Antibody changes at the interface with an anti-sigma factor antagonist

The target is an anti-sigma factor antagonist from an Acidobacteriota bacterium: MMQIEVIEDESQHVVIVGLSGRMDSSNSRAFEEKMVNLIQAGKTRMVVDCAQLQYISSAGLRVFLMAAKQLTMAKGKLILASLNDDVRQVFNLTGFSSIFQICDSREEAIRNHGD

The starting antibody Fv, with each chain numbered sequentially: VH: EVQLVESGGGLIQPGGSLRLSCAASGLPISYIDMSWVRQAPGKGLEWVSVILSEGNIHYADSVKGRFTISRDNSKNTLYLQMNSLRAEDTAVYYCARDDFGLSSWGQGTLVTVSS VL: DIQMTQSPSSLSASVGDRVTITCQASQDISTYLNWYQQKPGKAPKLLIYDADSLQTGVPSRFSGSGSGTDFTFTISSLQPEDIATYYCQQDYSFPWTFGQGTRLEIK

Predicted structure:
């Protein structure tokens, strides 16, 4: 089961999308809808916090790619945080670790939106 | 890069059974989604089945109930058990890495179902 | 099931020409559209994934564009080795489905 939590950090003007559980083809569309809606609402400084994410499939990774492309077009930025070793290995094997800015913590990711 | 080699194709009578194998190297297949795709002689491509890295399975309607996809992670090998074979199952069968598109393909193995 | 329709079904062009193939999905598939090249007697080869992303090792003369239902594949300057059948395929929703293919020949 996957859960998605959205937190707006008004002091840093950052939207944090927290992912919990396992993301696969059965639930990645719900994540996509959330991301598209946030981007279309002008939320262009985004952190995806993966501290509670146990697994991600290729379907989930595509949502990150789509979101990164849309955020680039909106002159925003997507930063990922707190990937565990198994999830990080999926990013490495697909070549996505070089495409995304990945931080060790939510706090670091918020800072890297900085200024 | 994943390297894939299919085997187990051949000539079989209608109603018969065959098991195809796809030996993988380059990375453990437990980390990736793996698909079977077939192509009848002179025809286009038809997706057959997938096993997702998390273990979930999907089939095309044309093979559902007759074909079973499986894998043996210790042998790094994907299988397709084909039962109740019909003339319309005649095709070259490919295994493929299924992540962002079907990114790596085997050379294919021919299955001919004929009396 | 999502039906994928390619146009044209076959095409002849000269070396150096710009070649365009289109693919239409029966419903919105976002950017979940891939393009493959298949030469006679060979397995298909992925060229473009996610509508416009070039697969590693694929020459830059190949490109893709589109989102939603309408997608375009382009070869900017046709080369002799580009003789093949080209397929689009959606991976938005199971079952994955392919277009019927476009056979490309050199005049």
């Amino acid at each position: 089961m996957m859960q998605i939590e959205v937190i707006e950090d008004e002091s840093q003007h950052v939207v944090i999308v927290g992912l919990s559980g396992r993301m696969d083809s059965s639930n990645s569309r719900a994540f996509e809808e959330k991301m598209v809606n946030l981007i279309q609402a002008g939320k262009t400084r985004m952190v995806v916090d993966c501290a509670q994410l146990q697994y991600i499939s290729s379907a989930g990774l595509r949502v990150f790619l789509m979101a990164a492309k849309q955020l680039t077009m909106a002159k925003g930025k997507l930063i990922l945080a707190s990937l565990n070793d198994d999830v990080r290995q999926v990013f490495n094997l697909t070549g996505f670790s070089s495409i995304f800015q990945i931080c060790d913590s939510r706090e670091e990711a918020i800072r890297n939106h900085g200024d | 890069e994943v390297q894939l080699v299919e085997s187990g194709g051949g000539l079989i009578q209608p109603g018969g059974s065959l098991r195809l194998s796809c030996a993988a190297s380059g990375l453990p297949i437990s980390y990736i989604d793996m698909s079977w795709v077939r192509q009848a002689p002179g025809k286009g491509l038809e997706w057959v089945s997938v096993i997702l890295s998390e273990g979930n399975i999907h089939y095309a309607d044309s093979v559902k109930g007759r074909f079973t996809i499986s894998r043996d992670n210790s042998k790094n090998t994907l299988y397709l058990q084909m039962n109740s074979l019909r003339a319309e199952d005649t095709a070259v069968y490919y295994c493929a890495r299924d992540d962002f598109g079907l990114s790596s393909w085997g050379q294919g193995t021919l299955v001919t179902v004929s009396s | 099931d999502i039906q994928m329709t390619q146009s044209p079904s076959s095409l002849s062009a000269s070396v150096g020409d710009r070649v365009t193939i289109t693919c239409q999905a029966s419903q919105d598939i976002s950017t979940y559209l891939n393009w493959y090249q298949q030469k006679p007697g060979k397995a298909p080869k992925l060229l473009i994934y996610d509508a416009d992303s070039l697969q590693t090792g694929v020459p830059s003369r190949f490109s893709g564009s589109g989102s939603g239902t309408d997608f375009t594949f382009t070869i900017s300057s046709l080369q002799p080795e580009d003789i093949a059948t080209y397929y689009c395929q959606q991976d938005y929703s199971f079952p994955w489905t392919f277009g019927q293919g476009t056979r490309l020949e050199i005049k």

All structures and binding outcomes here are computational predictions, and none comes from an assay.

1. What does VH F100->I + VL W96->Y do to the starting design? Prediction: Modelled binding is stronger, and this mutant becomes the incumbent. In CDR-H3, VH F100 rests against target L61, R62, T94 and F96, while isoleucine touches R62, L65 and F96. A branched aliphatic side chain may suit this largely nonpolar patch. Neither residue at VL 96 holds a steady target contact, but the paired changes cannot be credited separately.

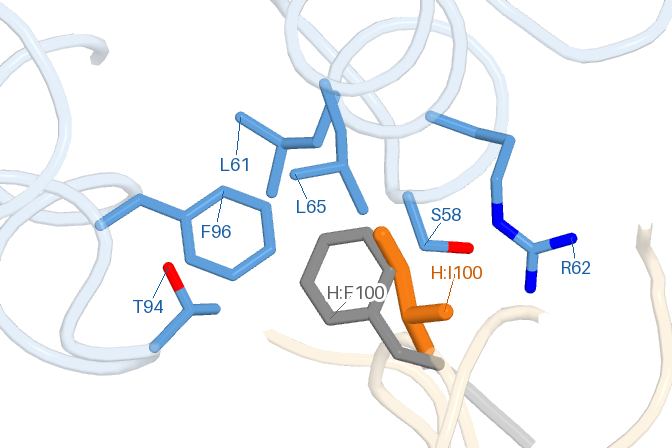
VH F100->I, with the old side chain gray, the new one orange, and target S58, L61, R62, L65, T94 and F96 blue. Dashes in these pictures mark polar contacts in a single prediction; the discussion ignores those that don't recur across predictions.

2. How does VH H58->Y + VL D52->T compare with the incumbent? Prediction: It is expected to bind better, and both changes carry forward. In CDR-H2, VH Y58 hydrogen-bonds to target S25, where histidine had no lasting contact. In CDR-L2, VL T52 replaces a salt bridge to target K69 with a hydrogen bond. VH I32 also gains contact with target L93, though VH E54 loses a hydrogen bond to target Y55. Tyrosine's longer reach may contribute, but is not tested alone.

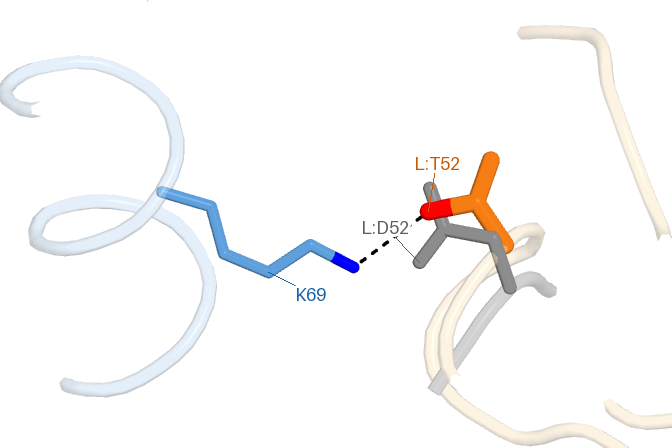
VL D52->T beside target K69.

3. What follows from VL Y32->I + VL D50->T? Prediction: The pair is expected to hurt greatly. In the incumbent, VL Y32 of CDR-L1 hydrogen-bonds to target E32 and lies against R62 and M66, while VL D50 forms a salt bridge with target K69. The mutant cannot be placed reliably, so blaming the missing ring, hydroxyl or charge is an inference.

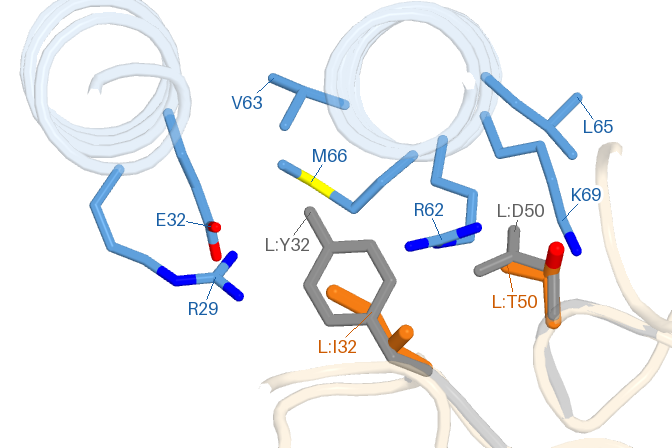
VL Y32->I + VL D50->T laid onto the incumbent's pose, near target E32, R62, M66 and K69.

4. How does VH D33->E + VL S53->R fare? Prediction: Computed binding is much weaker. VH D33 in CDR-H1 hydrogen-bonds to the side chain and backbone of target S58, and VL S53 bonds to target K69. No dependable pose emerges for the mutant. Glutamate may be too long for the first site, and arginine may repel the lysine at the second.

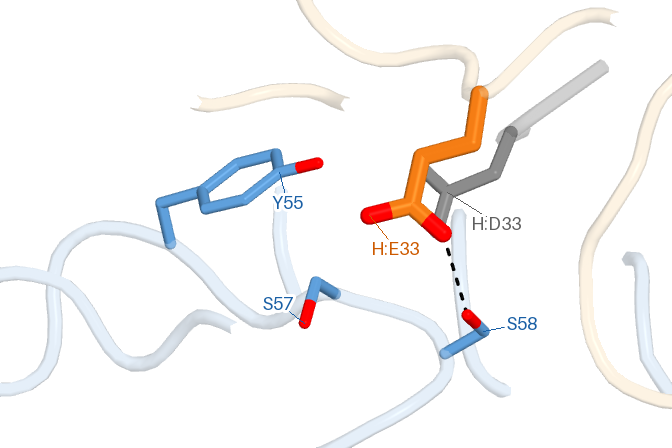
VH D33->E with target Y55, S57 and S58.

5. What is the effect of VL F94->Y? Prediction: The change is predicted to be beneficial and joins the incumbent. Either ring at this CDR-L3 position sits against target S25. A hydroxyl may suit that polar neighbor, but no new hydrogen bond appears, so the contacts leave the gain unexplained.

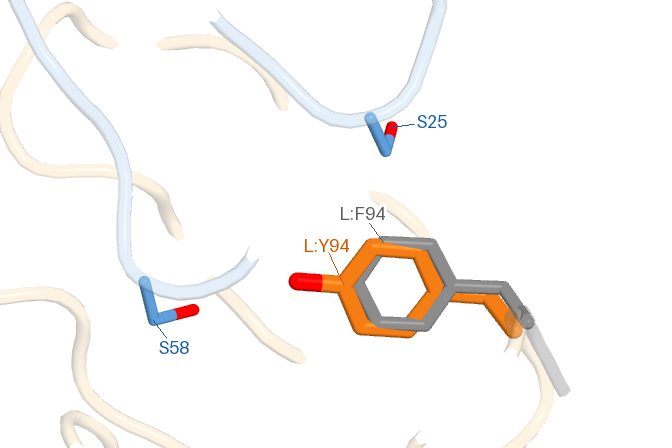
VL F94->Y near target S25 and S58.

6. What happens with VH I100->P? Prediction: Modelled binding is far weaker. The incumbent's isoleucine touches target L61, R62, L65 and F96, whereas proline misses L65. VL Y32 also loses target M66. Proline probably fills the patch less well and may constrain the loop's backbone.

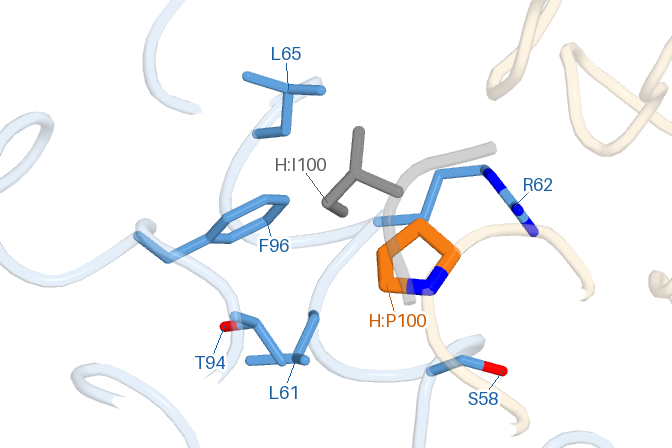
VH I100->P among target L61, R62, L65 and F96.

7. Does VH D33->G + VL Y49->W help or hurt? Prediction: It is expected to hurt badly. Glycine only grazes target S58, giving up aspartate's hydrogen bonds, while either ring at framework position VL 49 meets target L65. The pose shifts, and VH Y58 loses its bond to target S25. Losing the S58 anchor is a plausible cause, though the bulkier tryptophan may contribute.

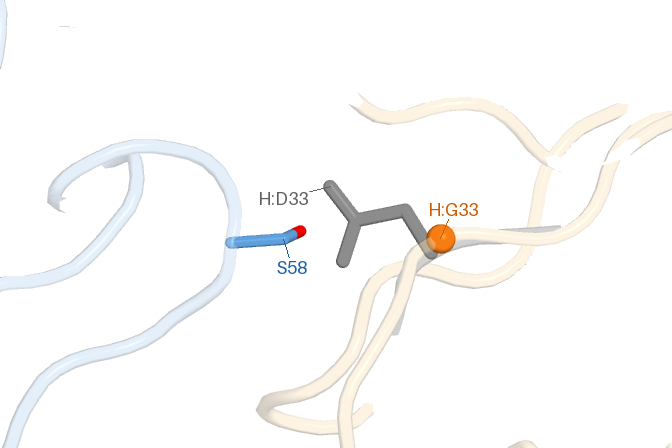
VH D33->G by target S58, with the old binder laid onto the new pose.

8. What does VL Y32->W do? Prediction: The mutant is expected to bind much worse. Tryptophan keeps target R62 but leaves E32 and M66 for A59 and V63. VL S30 picks up a hydrogen bond to target E32, evidently without compensating. This suggests that the site needs tyrosine's shape or hydroxyl as well as an aromatic surface.

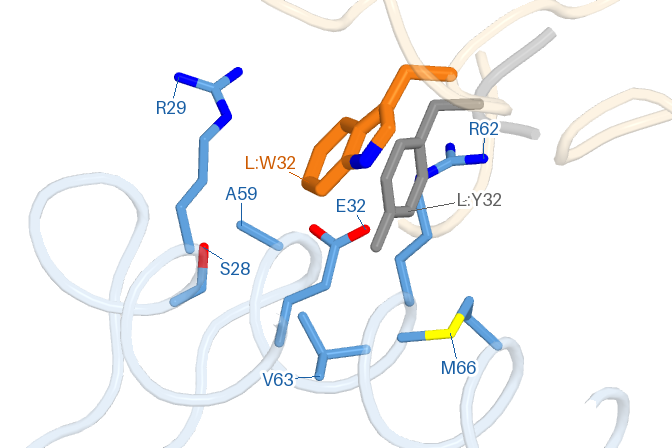
VL Y32->W with target E32, A59, R62, V63 and M66.

9. How does VH I100->T compare? Prediction: The change is computed to be strongly deleterious. Threonine retains target F96 but gives up L61, R62 and L65, and VH D33 loses part of its hold on target S58. Threonine branches as isoleucine does, so its smaller size and polarity are the likely problems.

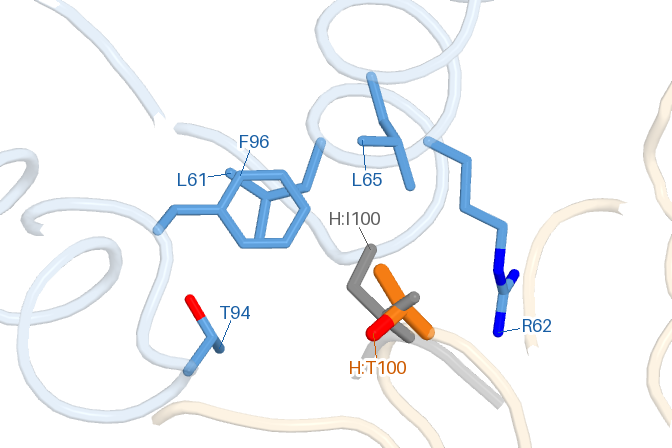
VH I100->T facing target L61, R62, L65, T94 and F96.

10. What comes of VH D33->L + VH R97->A? Prediction: Expected binding is much weaker, and the model gives no trustworthy placement. Leucine cannot reproduce aspartate's hydrogen bonds to target S58, nor alanine the bond from VH R97 in CDR-H3 to the backbone of target L93. Either loss could matter.

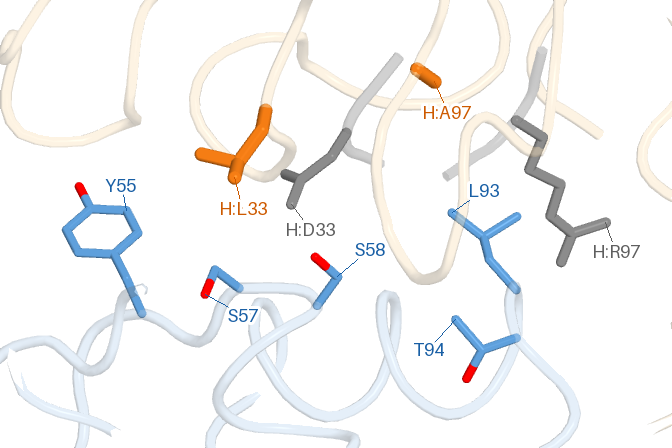
VH D33->L + VH R97->A with target Y55, S57, S58, L93 and T94.

11. How does VH L27->W + VL Y32->E fare? Prediction: It is modelled to bind far worse. VH W27 leans on target L93, which leucine only brushed. VL E32 forms salt bridges with target R29 and R62, but loses M66 and puts a negative charge near target E32, tyrosine's former hydrogen-bond partner. VH I100 also loses target L61 and R62. Repulsion and poorer packing may outweigh the new attractions.

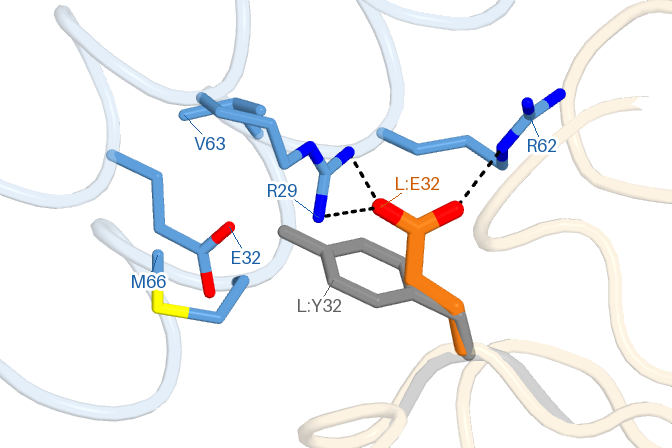
VL Y32->E near target R29, E32, R62, V63 and M66.

12. What is the effect of VH Y31->L + VH D98->E? Prediction: Computed binding is far weaker. VH Y31 in CDR-H1 spans target D86, Q89, V90 and L93, while leucine reaches only Q89. Either acid at VH 98 forms a salt bridge with target R62, so reduced coverage of the helix seems the likelier cause, though it is not isolated.

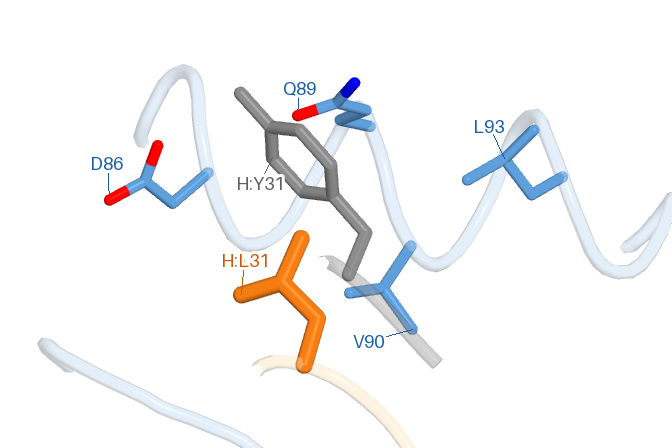
VH Y31->L alongside target D86, Q89, V90 and L93.

13. Does VH D98->L + VL Y92->E help or hurt? Prediction: The pair is expected to hurt severely. VH L98 trades the salt bridge with target R62 for contact with S58. VL E92 gives up tyrosine's packing and backbone hydrogen bond with target R29, making a backbone bond to R62 instead. VL Y96, which bonds to target R62 in the incumbent, also lets go. Disruption around these arginines may explain the decline.

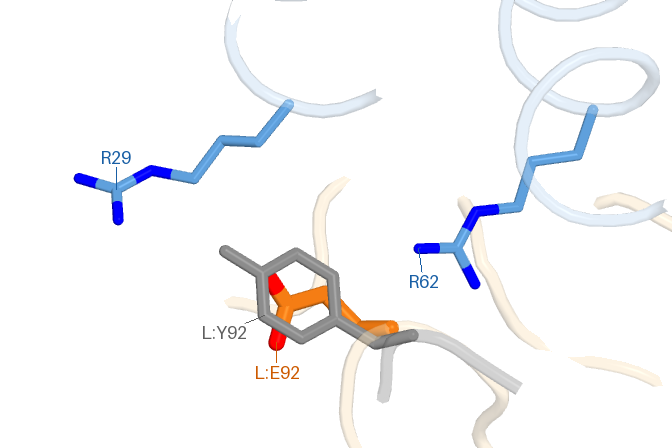
VL Y92->E with target R29 and R62.

14. What happens with VH I100->N + VL D91->W? Prediction: The combination is predicted to be highly deleterious, with no reliable pose. Asparagine would bring a polar amide to isoleucine's nonpolar patch, and tryptophan removes the salt bridge from VL D91 to target R62 while adding bulk. Both are plausible causes.

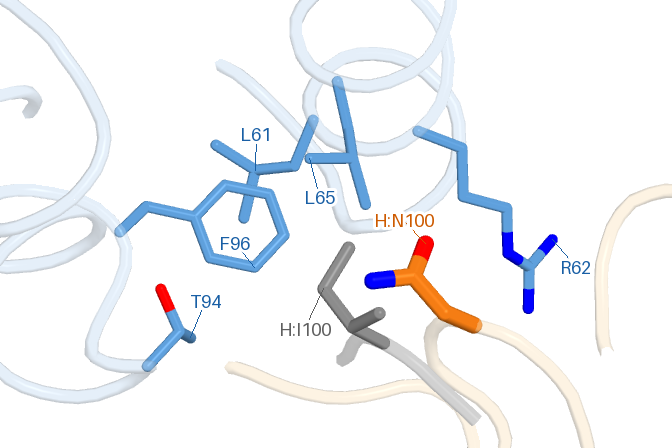
VH I100->N near target L61, R62, L65, T94 and F96.

15. What follows from VH P28->Y + VL Y94->R? Prediction: Modelled binding is much weaker. VH Y28 touches target L93 as proline does, but VL R94 loses target S25 and finds no stable partner. VH Y31 also loses target D86, and VH D33 engages target S58 less fully. The damage appears to spread, and either change could be responsible.

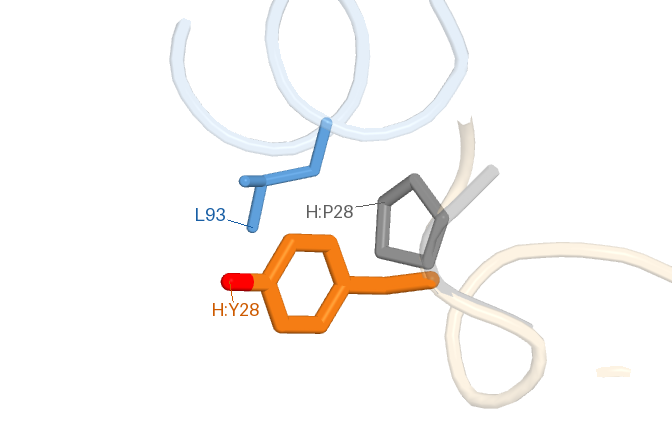
VH P28->Y by target L93, with the old binder laid onto the new pose.

16. How does VL Y94->D + VL Y96->L compare? Prediction: It is expected to bind worse. VL D94 scarcely reaches target S25, and VL L96 lacks tyrosine's hydrogen bond to target R62. The salt bridge from VH D98 to that arginine and the bond from VH Y58 to target S25 also vanish, suggesting that one or both CDR-L3 tyrosines support neighboring contacts.

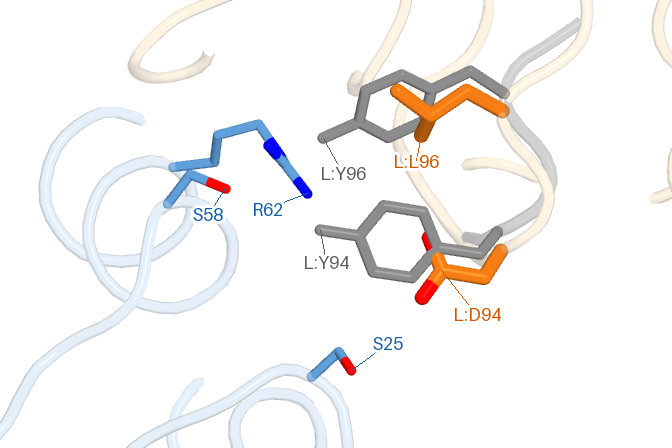
VL Y94->D + VL Y96->L with target S25, S58 and R62.

17. What does VL S30->V do? Prediction: The change is predicted to be about neutral, and the incumbent stays. Serine in CDR-L1 only skims target E32 and M66, while valine settles against M66. That added nonpolar contact brings no clear computed benefit.

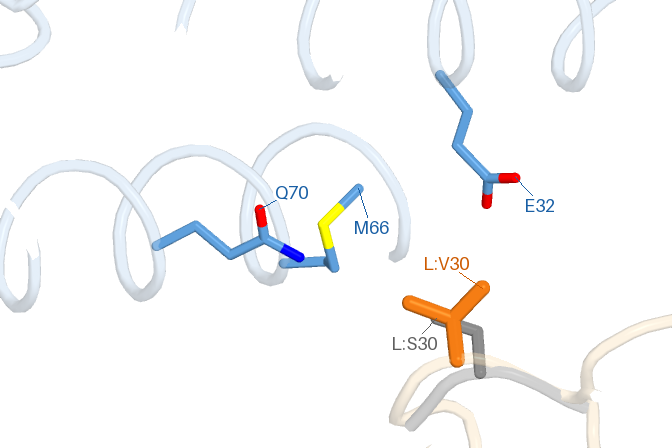
VL S30->V near target E32, M66 and Q70.

The best design overall is mutant 5, which carries VH H58->Y + VH F100->I + VL D52->T + VL F94->Y + VL W96->Y. It is predicted to bind far better than the start, with a confidently modelled interface.

Its sequence: VH: EVQLVESGGGLIQPGGSLRLSCAASGLPISYIDMSWVRQAPGKGLEWVSVILSEGNIYYADSVKGRFTISRDNSKNTLYLQMNSLRAEDTAVYYCARDDIGLSSWGQGTLVTVSS VL: DIQMTQSPSSLSASVGDRVTITCQASQDISTYLNWYQQKPGKAPKLLIYDATSLQTGVPSRFSGSGSGTDFTFTISSLQPEDIATYYCQQDYSYPYTFGQGTRLEIK

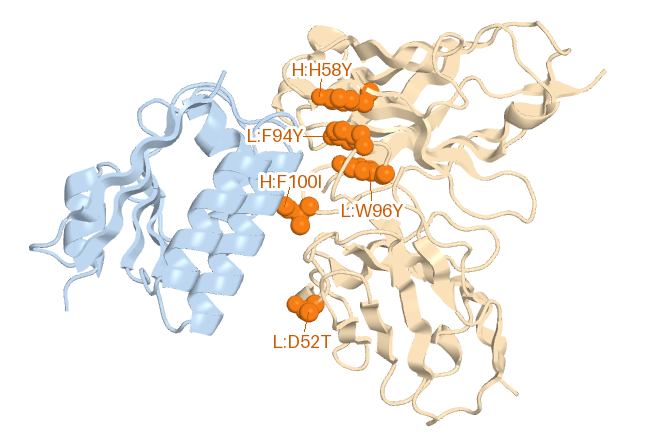
The whole final complex, with the target pale blue, the binder pale orange and the side chains that differ from the start as orange spheres.

The predictions favor a binder that covers the target's nonpolar helical surfaces while satisfying the polar groups around them. Single changes give the clearest preferences: isoleucine over proline or threonine at VH 100, against target L61, L65 and F96; tyrosine over tryptophan at VL 32, facing target E32 and M66; and tyrosine over phenylalanine at VL 94, beside target S25.

Less directly, paired changes and modelled contacts favor surrounding target R62 with acids at VH 98 and VL 91 and a tyrosine at VL 96. They also support a short acid at VH 33 for target S58, and tyrosines at VH 31 for the target helix from D86 to L93, at VH 58 for target S25 and at VL 92 for target R29. Target K69 is met by an acid at VL 50 and small hydroxyl side chains at VL 52 and 53.

The predictions argue against shrinking the nonpolar anchors or making them polar, removing the partners of target S58 and R62, and placing like charges beside target E32 or K69.